Researcher: The target is a DM2 domain-containing protein from Tetrabaena socialis: MRRSIWEQDTQCAISDQLADFLHISRGTRISRVAVTRLINEYIKARNLRDPQDRYKILPDKGLADLFGATTGVTFFNYQKFLTAHFLSRPTIFQSRTVDR

The starting design is an 80-residue minibinder: SLDEAIKNLSPSARKAIRKLVSEGVSEDEFDEIEFQVIMEFYALKEKAKGNEKAREELEETQSKLLKELNKIYQKQKAAQ

Structure prediction before any mutation:
């Protein structure tokens, strides 16, 4: 279990907003897999699942501010709302598709 | 079929899913299964970046799989 998931992780710089939400030091590097585990724990602890659709998320204010979205958030799609919080190096040389 | 839906998942995810089907799992174990499926399908969808049809098929497969696993889990809880 641990080996397969963690071998695919890449630790990245994250936004200050995400670091604050997770209660970790600004400037900490962390993987998308690890962040997702922490956010899923947050969703569970605050009972943010829709009682009529287990895979639909009803964000509270903190999570909605983090995602920039209050509706249409599911366990299947919320990775896209996290992407802005994973900082990549701002160089066009490292992205062949920067103008997408 | 279940075997086809999980064939691209990691060995640990497949093992945990087979345990759910054969004997049942705890709530924490089921949460871990959901997490593993979510992240492994995220990786598959990232590999399919630029191919919207493939991404839609992966999202549909992910959704059907997770709903079926939850159905199995809820039936086991109700039987206790």
């Amino acid at each position: 279990m641990r080996r397969s998931i963690w071998e695919q992780d890449t630790q990245c710089a994250i936004s200050d907003q995400l670091a604050d939400f997770l209660h970790i030091s600004r400037g900490t590097r962390i993987s998308r897999v690890a962040v997702t585990r922490l956010i899923n724990e947050y969703i569970k602890a605050r009972n943010l699942r829709d009682p009529q659709d287990r895979y639909k998320i009803l964000p509270d204010k903190g999570l909605a501010d983090l995602f920039g979205a209050t509706t249409g958030v599911t366990f299947f799609n919320y990775q896209k709302f996290l992407t802005a919080h994973f900082l990549s190096r701002p160089t066009i040389f490292q992205s062949r598709t920067v103008d997408r | 079929s279940l075997d086809e839906a999980i064939k691209n998942l990691s060995p640990s995810a497949r093992k945990a899913i087979r345990k759910l089907v054969s004997e049942g799992v705890s709530e924490d174990e089921f949460d871990e299964i959901e997490f593993q499926v979510i992240m492994e399908f995220y990786a598959l969808k990232e590999k399919a970046k630029g191919n919207e049809k493939a991404r839609e098929e992966l999202e549909e497969t992910q959704s059907k799989l997770l709903k079926e696993l939850n159905k199995i889990y809820q039936k086991q809880k109700a039987a206790q």

Where do they meet?

Modeller: Binder helix 3 lies across the target's helical Val33, Thr36 and Arg37, while helix 4 meets its loop residues Arg54, Tyr55 and Phe76. All structures and outcomes here are computed by structure prediction, not measured. Changes are always in the binder, and the residues they touch are the target's.

Researcher: The first trial puts histidine in place of Phe35, which rests on Val33, Thr36 and Arg37, and leucine in place of Asn70, which touches Arg54 and Tyr55. Is that favourable?

Modeller: It is predicted to be neutral, so the starting design stays. His35 loses Val33, Leu70 loses Tyr55, and the binder's Leu66 loses its backbone hydrogen bond to Tyr55. A smaller, polar ring seems tolerable at 35.

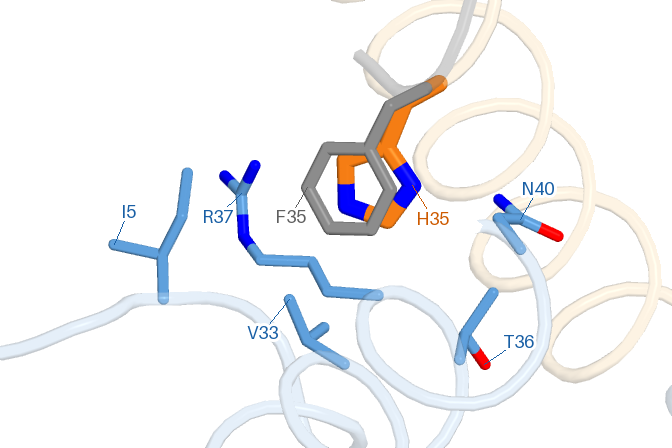
Histidine in place of Phe35 near the target's Val33, Thr36 and Arg37, with the old side chain gray, the new orange and target residues blue. Each close-up shows one of several predicted models, with close polar atoms joined by dashes; the text goes by what most predictions agree on, which may be fewer bonds.

Researcher: Take glutamate in place of Ser12, which grazes Met1 and Ser4, lysine in place of Ser63, on Phe76, and tyrosine in place of Lys67, on Tyr55. Should this bind worse?

Modeller: No, it should bind better, and it becomes the best design so far. Glu12 makes no lasting contact and Lys63 stays on Phe76. Tyr67 hydrogen-bonds to Asp53 and lies against Asp53, Tyr55 and Phe76. Its ring plausibly suits this aromatic patch, though the changes come together.

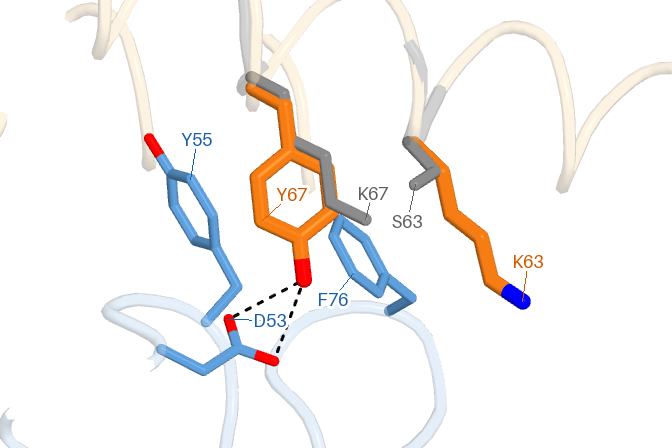
Tyrosine in place of Lys67 and lysine in place of Ser63, with the target's Asp53, Tyr55 and Phe76.

Researcher: Glu34 forms salt bridges with Arg49 and Arg54 and hydrogen-bonds to Tyr55; Phe35 now also touches Trp6; Leu44 brushes Ile5. Do aspartate in place of Glu34, methionine in place of Phe35 and phenylalanine in place of Leu44 improve binding?

Modeller: No, predicted binding is far worse. The binder shifts, Asp34 keeps Arg54 and Tyr55 but loses Arg49, Met35 loses Val33, and Phe44 has no stable partner. Aspartate's shorter reach may be responsible, but it is not isolated.

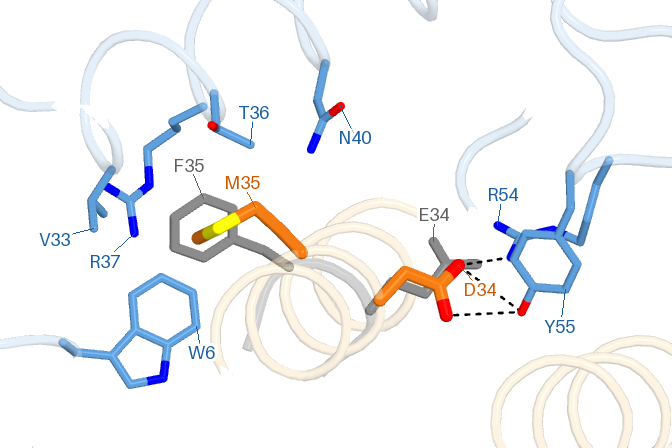
Methionine in place of Phe35 and aspartate in place of Glu34, with the target's Val33, Arg37, Arg54 and Tyr55.

Researcher: Is it favourable to have serine in place of Glu12, which has no partner, methionine in place of Ala43, on Ile5, and valine in place of Asn70, on Arg54 and Tyr55?

Modeller: The prediction is neutral. Ser12 grazes Ser4, Met43 stays on Ile5, and Val70 keeps only Arg54. Reverting position 12 at no evident cost suggests it contributed little earlier.

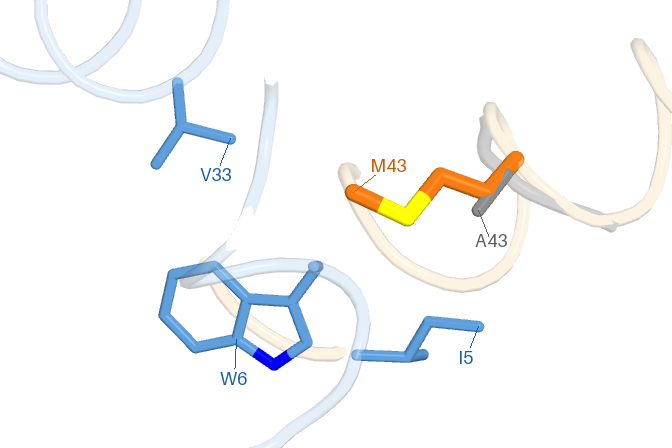
Methionine in place of Ala43, with the target's Ile5, Trp6 and Val33.

Researcher: Glu32 pairs with Arg37, and Glu40 touches Ile5 and Trp6. Should phenylalanine in place of Glu32 and leucine in place of Glu40 bind worse?

Modeller: No, about the same is expected. Neither new side chain holds a contact. The binder's Asp28 gains a salt bridge with the target's Lys44, which may compensate.

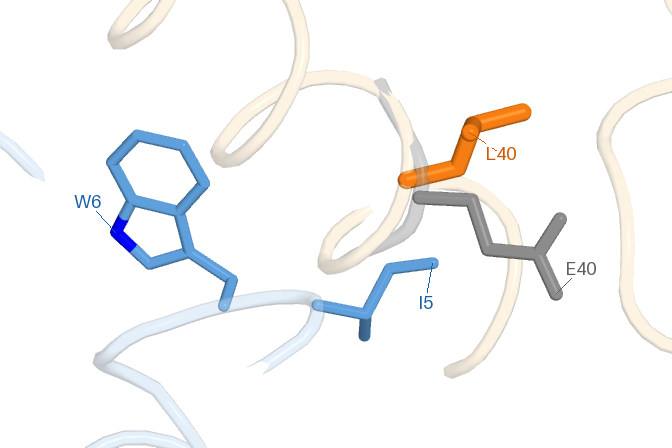
Leucine in place of Glu40, with the target's Ile5 and Trp6.

Researcher: Do arginine in place of Lys47, which lacks a regular partner, and glutamate in place of Lys63, on Phe76, improve binding?

Modeller: No, the modelled effect is roughly neutral. Arg47 only skims Ser4, and Glu63 still touches Phe76. Charge seems unimportant at 63, which points to Tyr67 as the likely source of the earlier gain.

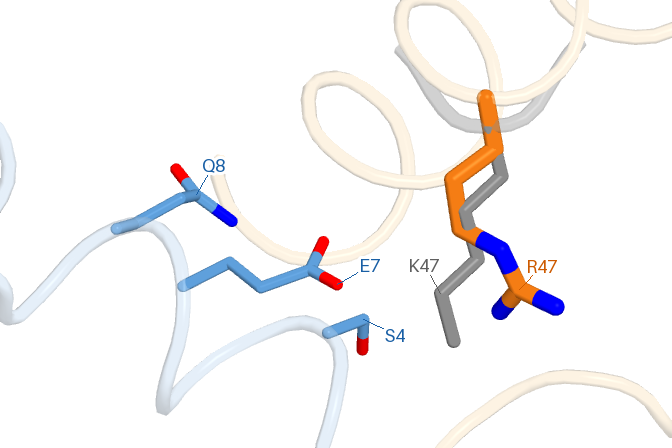
Arginine in place of Lys47, with the target's Ser4, Glu7 and Gln8.

Researcher: Ala43 touches Ile5, and Lys45 hydrogen-bonds to the backbone of Phe76. Are leucine in place of Ala43 and arginine in place of Lys45 favourable?

Modeller: Neither favourable nor harmful, by prediction. Leu43 adds Gln8, and Arg45, another long donor, keeps the hydrogen bond. Extra bulk at 43 again seems to buy nothing.

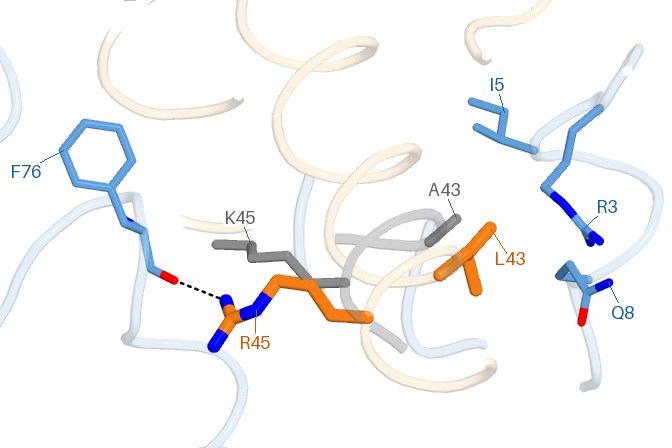
Leucine in place of Ala43 and arginine in place of Lys45, with the target's Ile5, Gln8 and Phe76.

Researcher: Consider tryptophan in place of Glu34, alanine in place of Phe35 and alanine in place of Tyr42. The first two have the contacts described earlier; Tyr42 hydrogen-bonds to Arg32 and touches Gln79. Should this bind worse?

Modeller: Yes, far worse in the prediction, which finds no reliable placement for the binder. Removing an acid beside two arginines and two packing rings could each contribute.

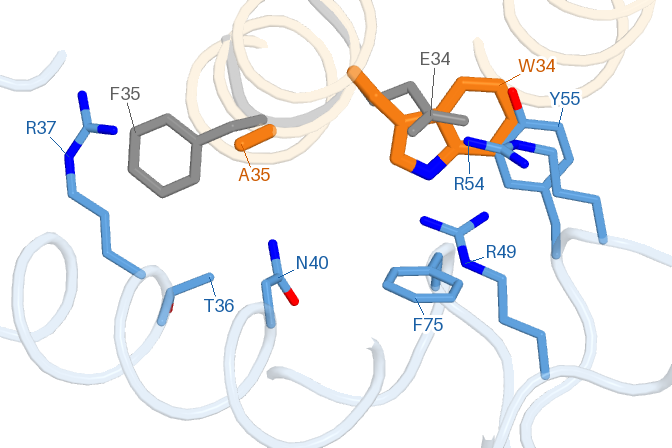
Alanine in place of Phe35 and tryptophan in place of Glu34, overlaid on the earlier design's pose, with the target's Arg37, Arg49, Arg54 and Tyr55.

Researcher: Do serine in place of Lys45, the donor to Phe76, and leucine in place of Tyr67, on Asp53, Tyr55 and Phe76, improve binding?

Modeller: No, they make predicted binding worse. Ser45 loses its contact and Leu67 keeps only Tyr55. Serine is probably too short, while leucine lacks tyrosine's broad ring and hydroxyl.

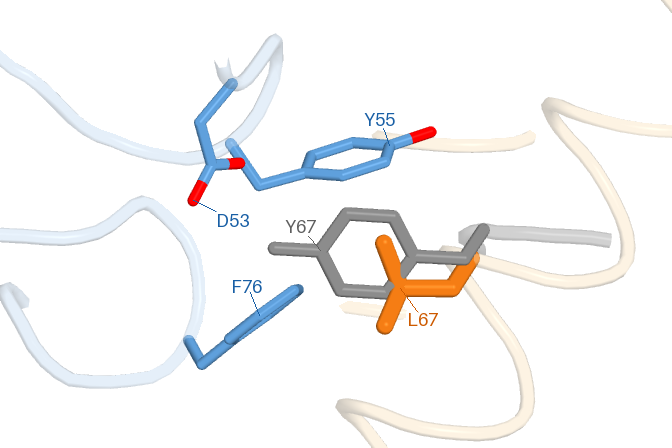
Leucine in place of Tyr67, with the target's Asp53, Tyr55 and Phe76.

Researcher: Asp31 pairs with Lys44 and Arg54. Leu66 sits on Tyr55 and Phe76, its backbone hydrogen-bonded to Tyr55. Are glutamate in place of Asp31 and methionine in place of Leu66 favourable?

Modeller: Yes, they are predicted to be, and this becomes the best design so far. Glu31 pairs only with Lys44, Met66 keeps leucine's contacts, and the binder's Glu34 loses Arg49. Flexible methionine may fit the rings better, but the contacts do not explain the gain.

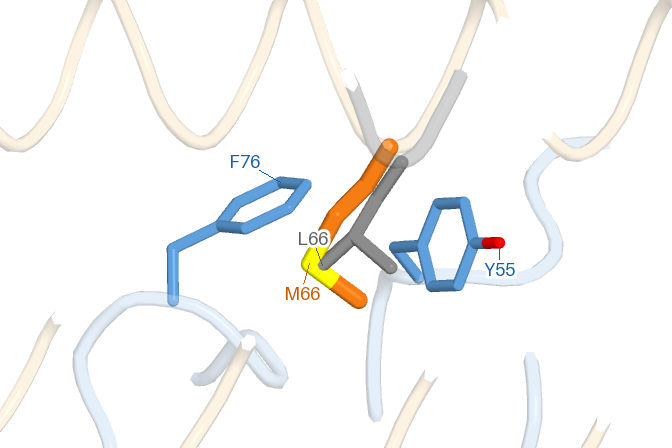
Methionine in place of Leu66, with the target's Tyr55 and Phe76.

Researcher: Should glutamate in place of Phe35, on Val33, Thr36 and Arg37, and isoleucine in place of Tyr67, on Asp53, Tyr55 and Phe76, bind worse?

Modeller: Yes, weaker binding is expected. Glu35 trades its packing for a salt bridge with Arg37, which the binder's Glu32 loses. Ile67 hardly reaches Tyr55. Lost ring packing at either position could explain it.

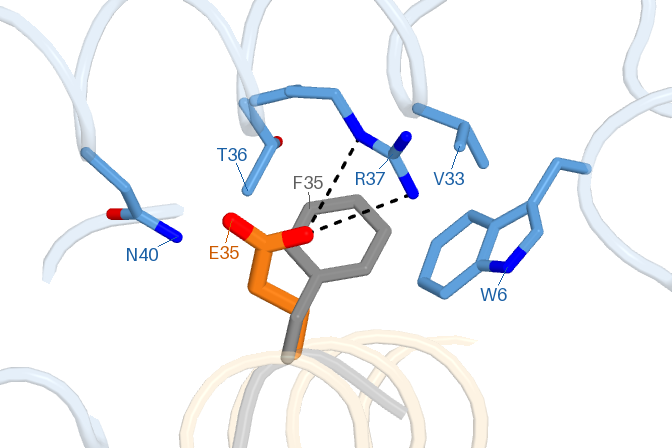
Glutamate in place of Phe35, with the target's Val33, Thr36 and Arg37.

Researcher: Do aspartate in place of Glu31, paired with Lys44, leucine in place of Lys45, bonded to Phe76, and alanine in place of Met66, on Tyr55 and Phe76, improve binding?

Modeller: No, computed binding is worse. Asp31 regains Arg54, but Leu45 loses its contact and Ala66 keeps only Phe76. The binder moves, and its Tyr67 leaves Asp53. No single change can be blamed.

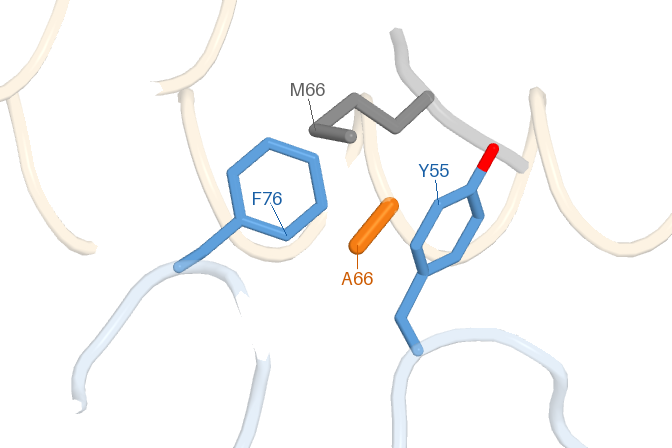
Alanine in place of Met66, with the target's Tyr55 and Phe76.

Researcher: Phe30 lightly touches Arg54 and Tyr55, and Glu32 pairs with Arg37. Are glutamate in place of Phe30 and leucine in place of Glu32 favourable?

Modeller: No, the prediction is unfavourable. Glu30 pairs with Arg54 and Leu32 loses Arg37. The pose shifts, and the binder's Glu34 and Met66 lose their hydrogen bonds to Tyr55. Since position 32 tolerated phenylalanine, Glu30 is the likelier cause.

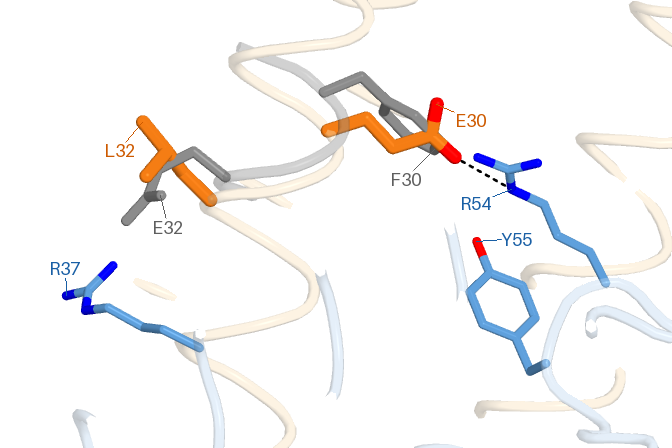
Glutamate in place of Phe30 and leucine in place of Glu32, with the target's Arg37, Arg54 and Tyr55.

Researcher: Should aspartate in place of Glu34, which holds Arg54 and Tyr55, and leucine in place of Glu59, on Phe76, bind worse?

Modeller: Yes, it is predicted to bind far worse, with no dependable pose. Leu59 may contribute, but every variant replacing Glu34 fares this badly, suggesting that its length matters as well as its charge.

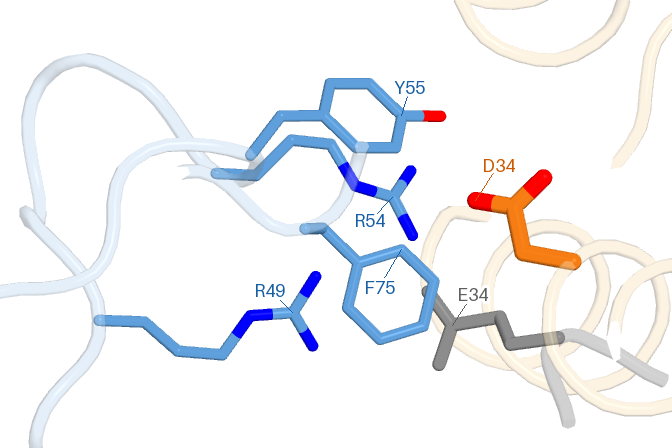
Aspartate in place of Glu34, with the target's Arg49, Arg54, Tyr55 and Phe75.

Researcher: Met39 lies on Trp6, Arg32, Val33 and Thr36, Tyr42 holds Arg32 and Gln79, and Leu44 has no partner. Do tyrosine in place of Met39, histidine in place of Tyr42 and isoleucine in place of Leu44 improve binding?

Modeller: No, modelled binding is worse. Tyr39 loses Arg32, His42 keeps tyrosine's contacts, and Ile44 stays unengaged. A rigid ring at 39 may fit less well, or histidine may cover less surface.

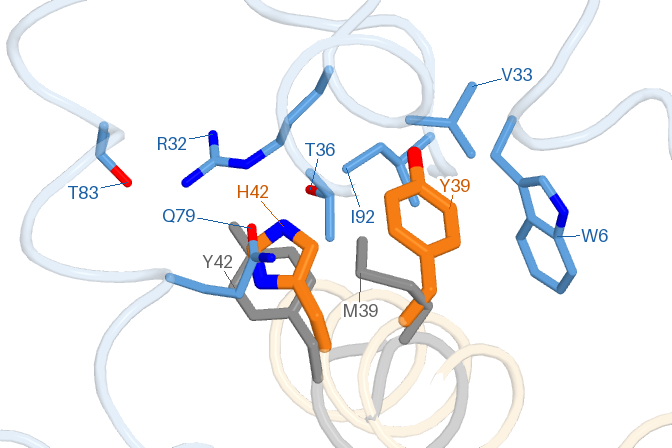
Tyrosine in place of Met39 and histidine in place of Tyr42, with the target's Trp6, Arg32, Val33 and Gln79.

Researcher: Is it favourable to have phenylalanine in place of Tyr42, bonded to Arg32, methionine in place of Lys45, bonded to Phe76, and alanine in place of Met66, on Tyr55 and Phe76?

Modeller: It is predicted to be neutral. Phe42 still lies on Arg32 and Gln79, and Ala66 touches both rings. The pose shifts, and binder positions 42, 45, 66 and 67 lose their hydrogen bonds, so those seem dispensable here. New packing, including the binder's Val37 on Phe76, may compensate.

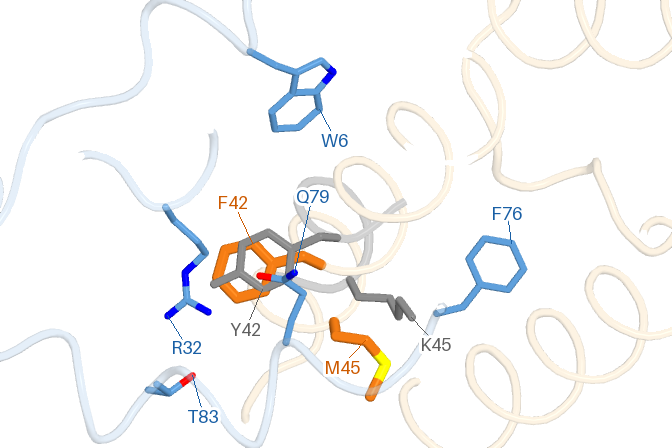
Phenylalanine in place of Tyr42 and methionine in place of Lys45, with the target's Arg32, Phe76 and Gln79.

Researcher: Which design is best overall?

Modeller: The one carrying Glu12, Glu31, Lys63, Met66 and Tyr67, predicted to bind far better than the start, with a confidently modelled interface: SLDEAIKNLSPEARKAIRKLVSEGVSEDEFEEIEFQVIMEFYALKEKAKGNEKAREELEETQKKLMYELNKIYQKQKAAQ

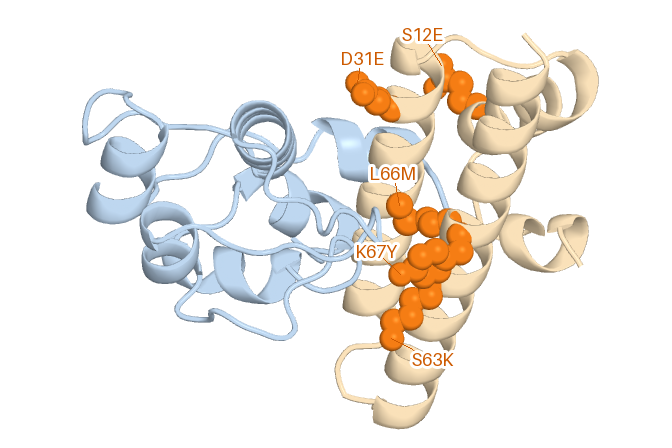
The final complex, target pale blue and binder pale orange, with side chains that differ from the start as orange spheres.

Researcher: What does this target want from a binder?

Modeller: The predictions favour glutamate at binder position 34, reaching the target's Arg54 and Tyr55, and tyrosine at 67, spanning its Asp53, Tyr55 and Phe76. Along helix 3, they favour a ring at 35, methionine at 39 and tyrosine or phenylalanine at 42, covering the target's Arg32, Val33, Thr36 and Arg37. Glu31 and Met66 help as a pair, and long side chains suit 45. Binder positions 12, 43, 47, 63 and 70 appear tolerant.

Most evidence comes from combined changes, but it argues against replacing Glu34, putting branched aliphatic residues at 67, or trading the rings at 30 and 35 for acids, even when a new salt bridge forms.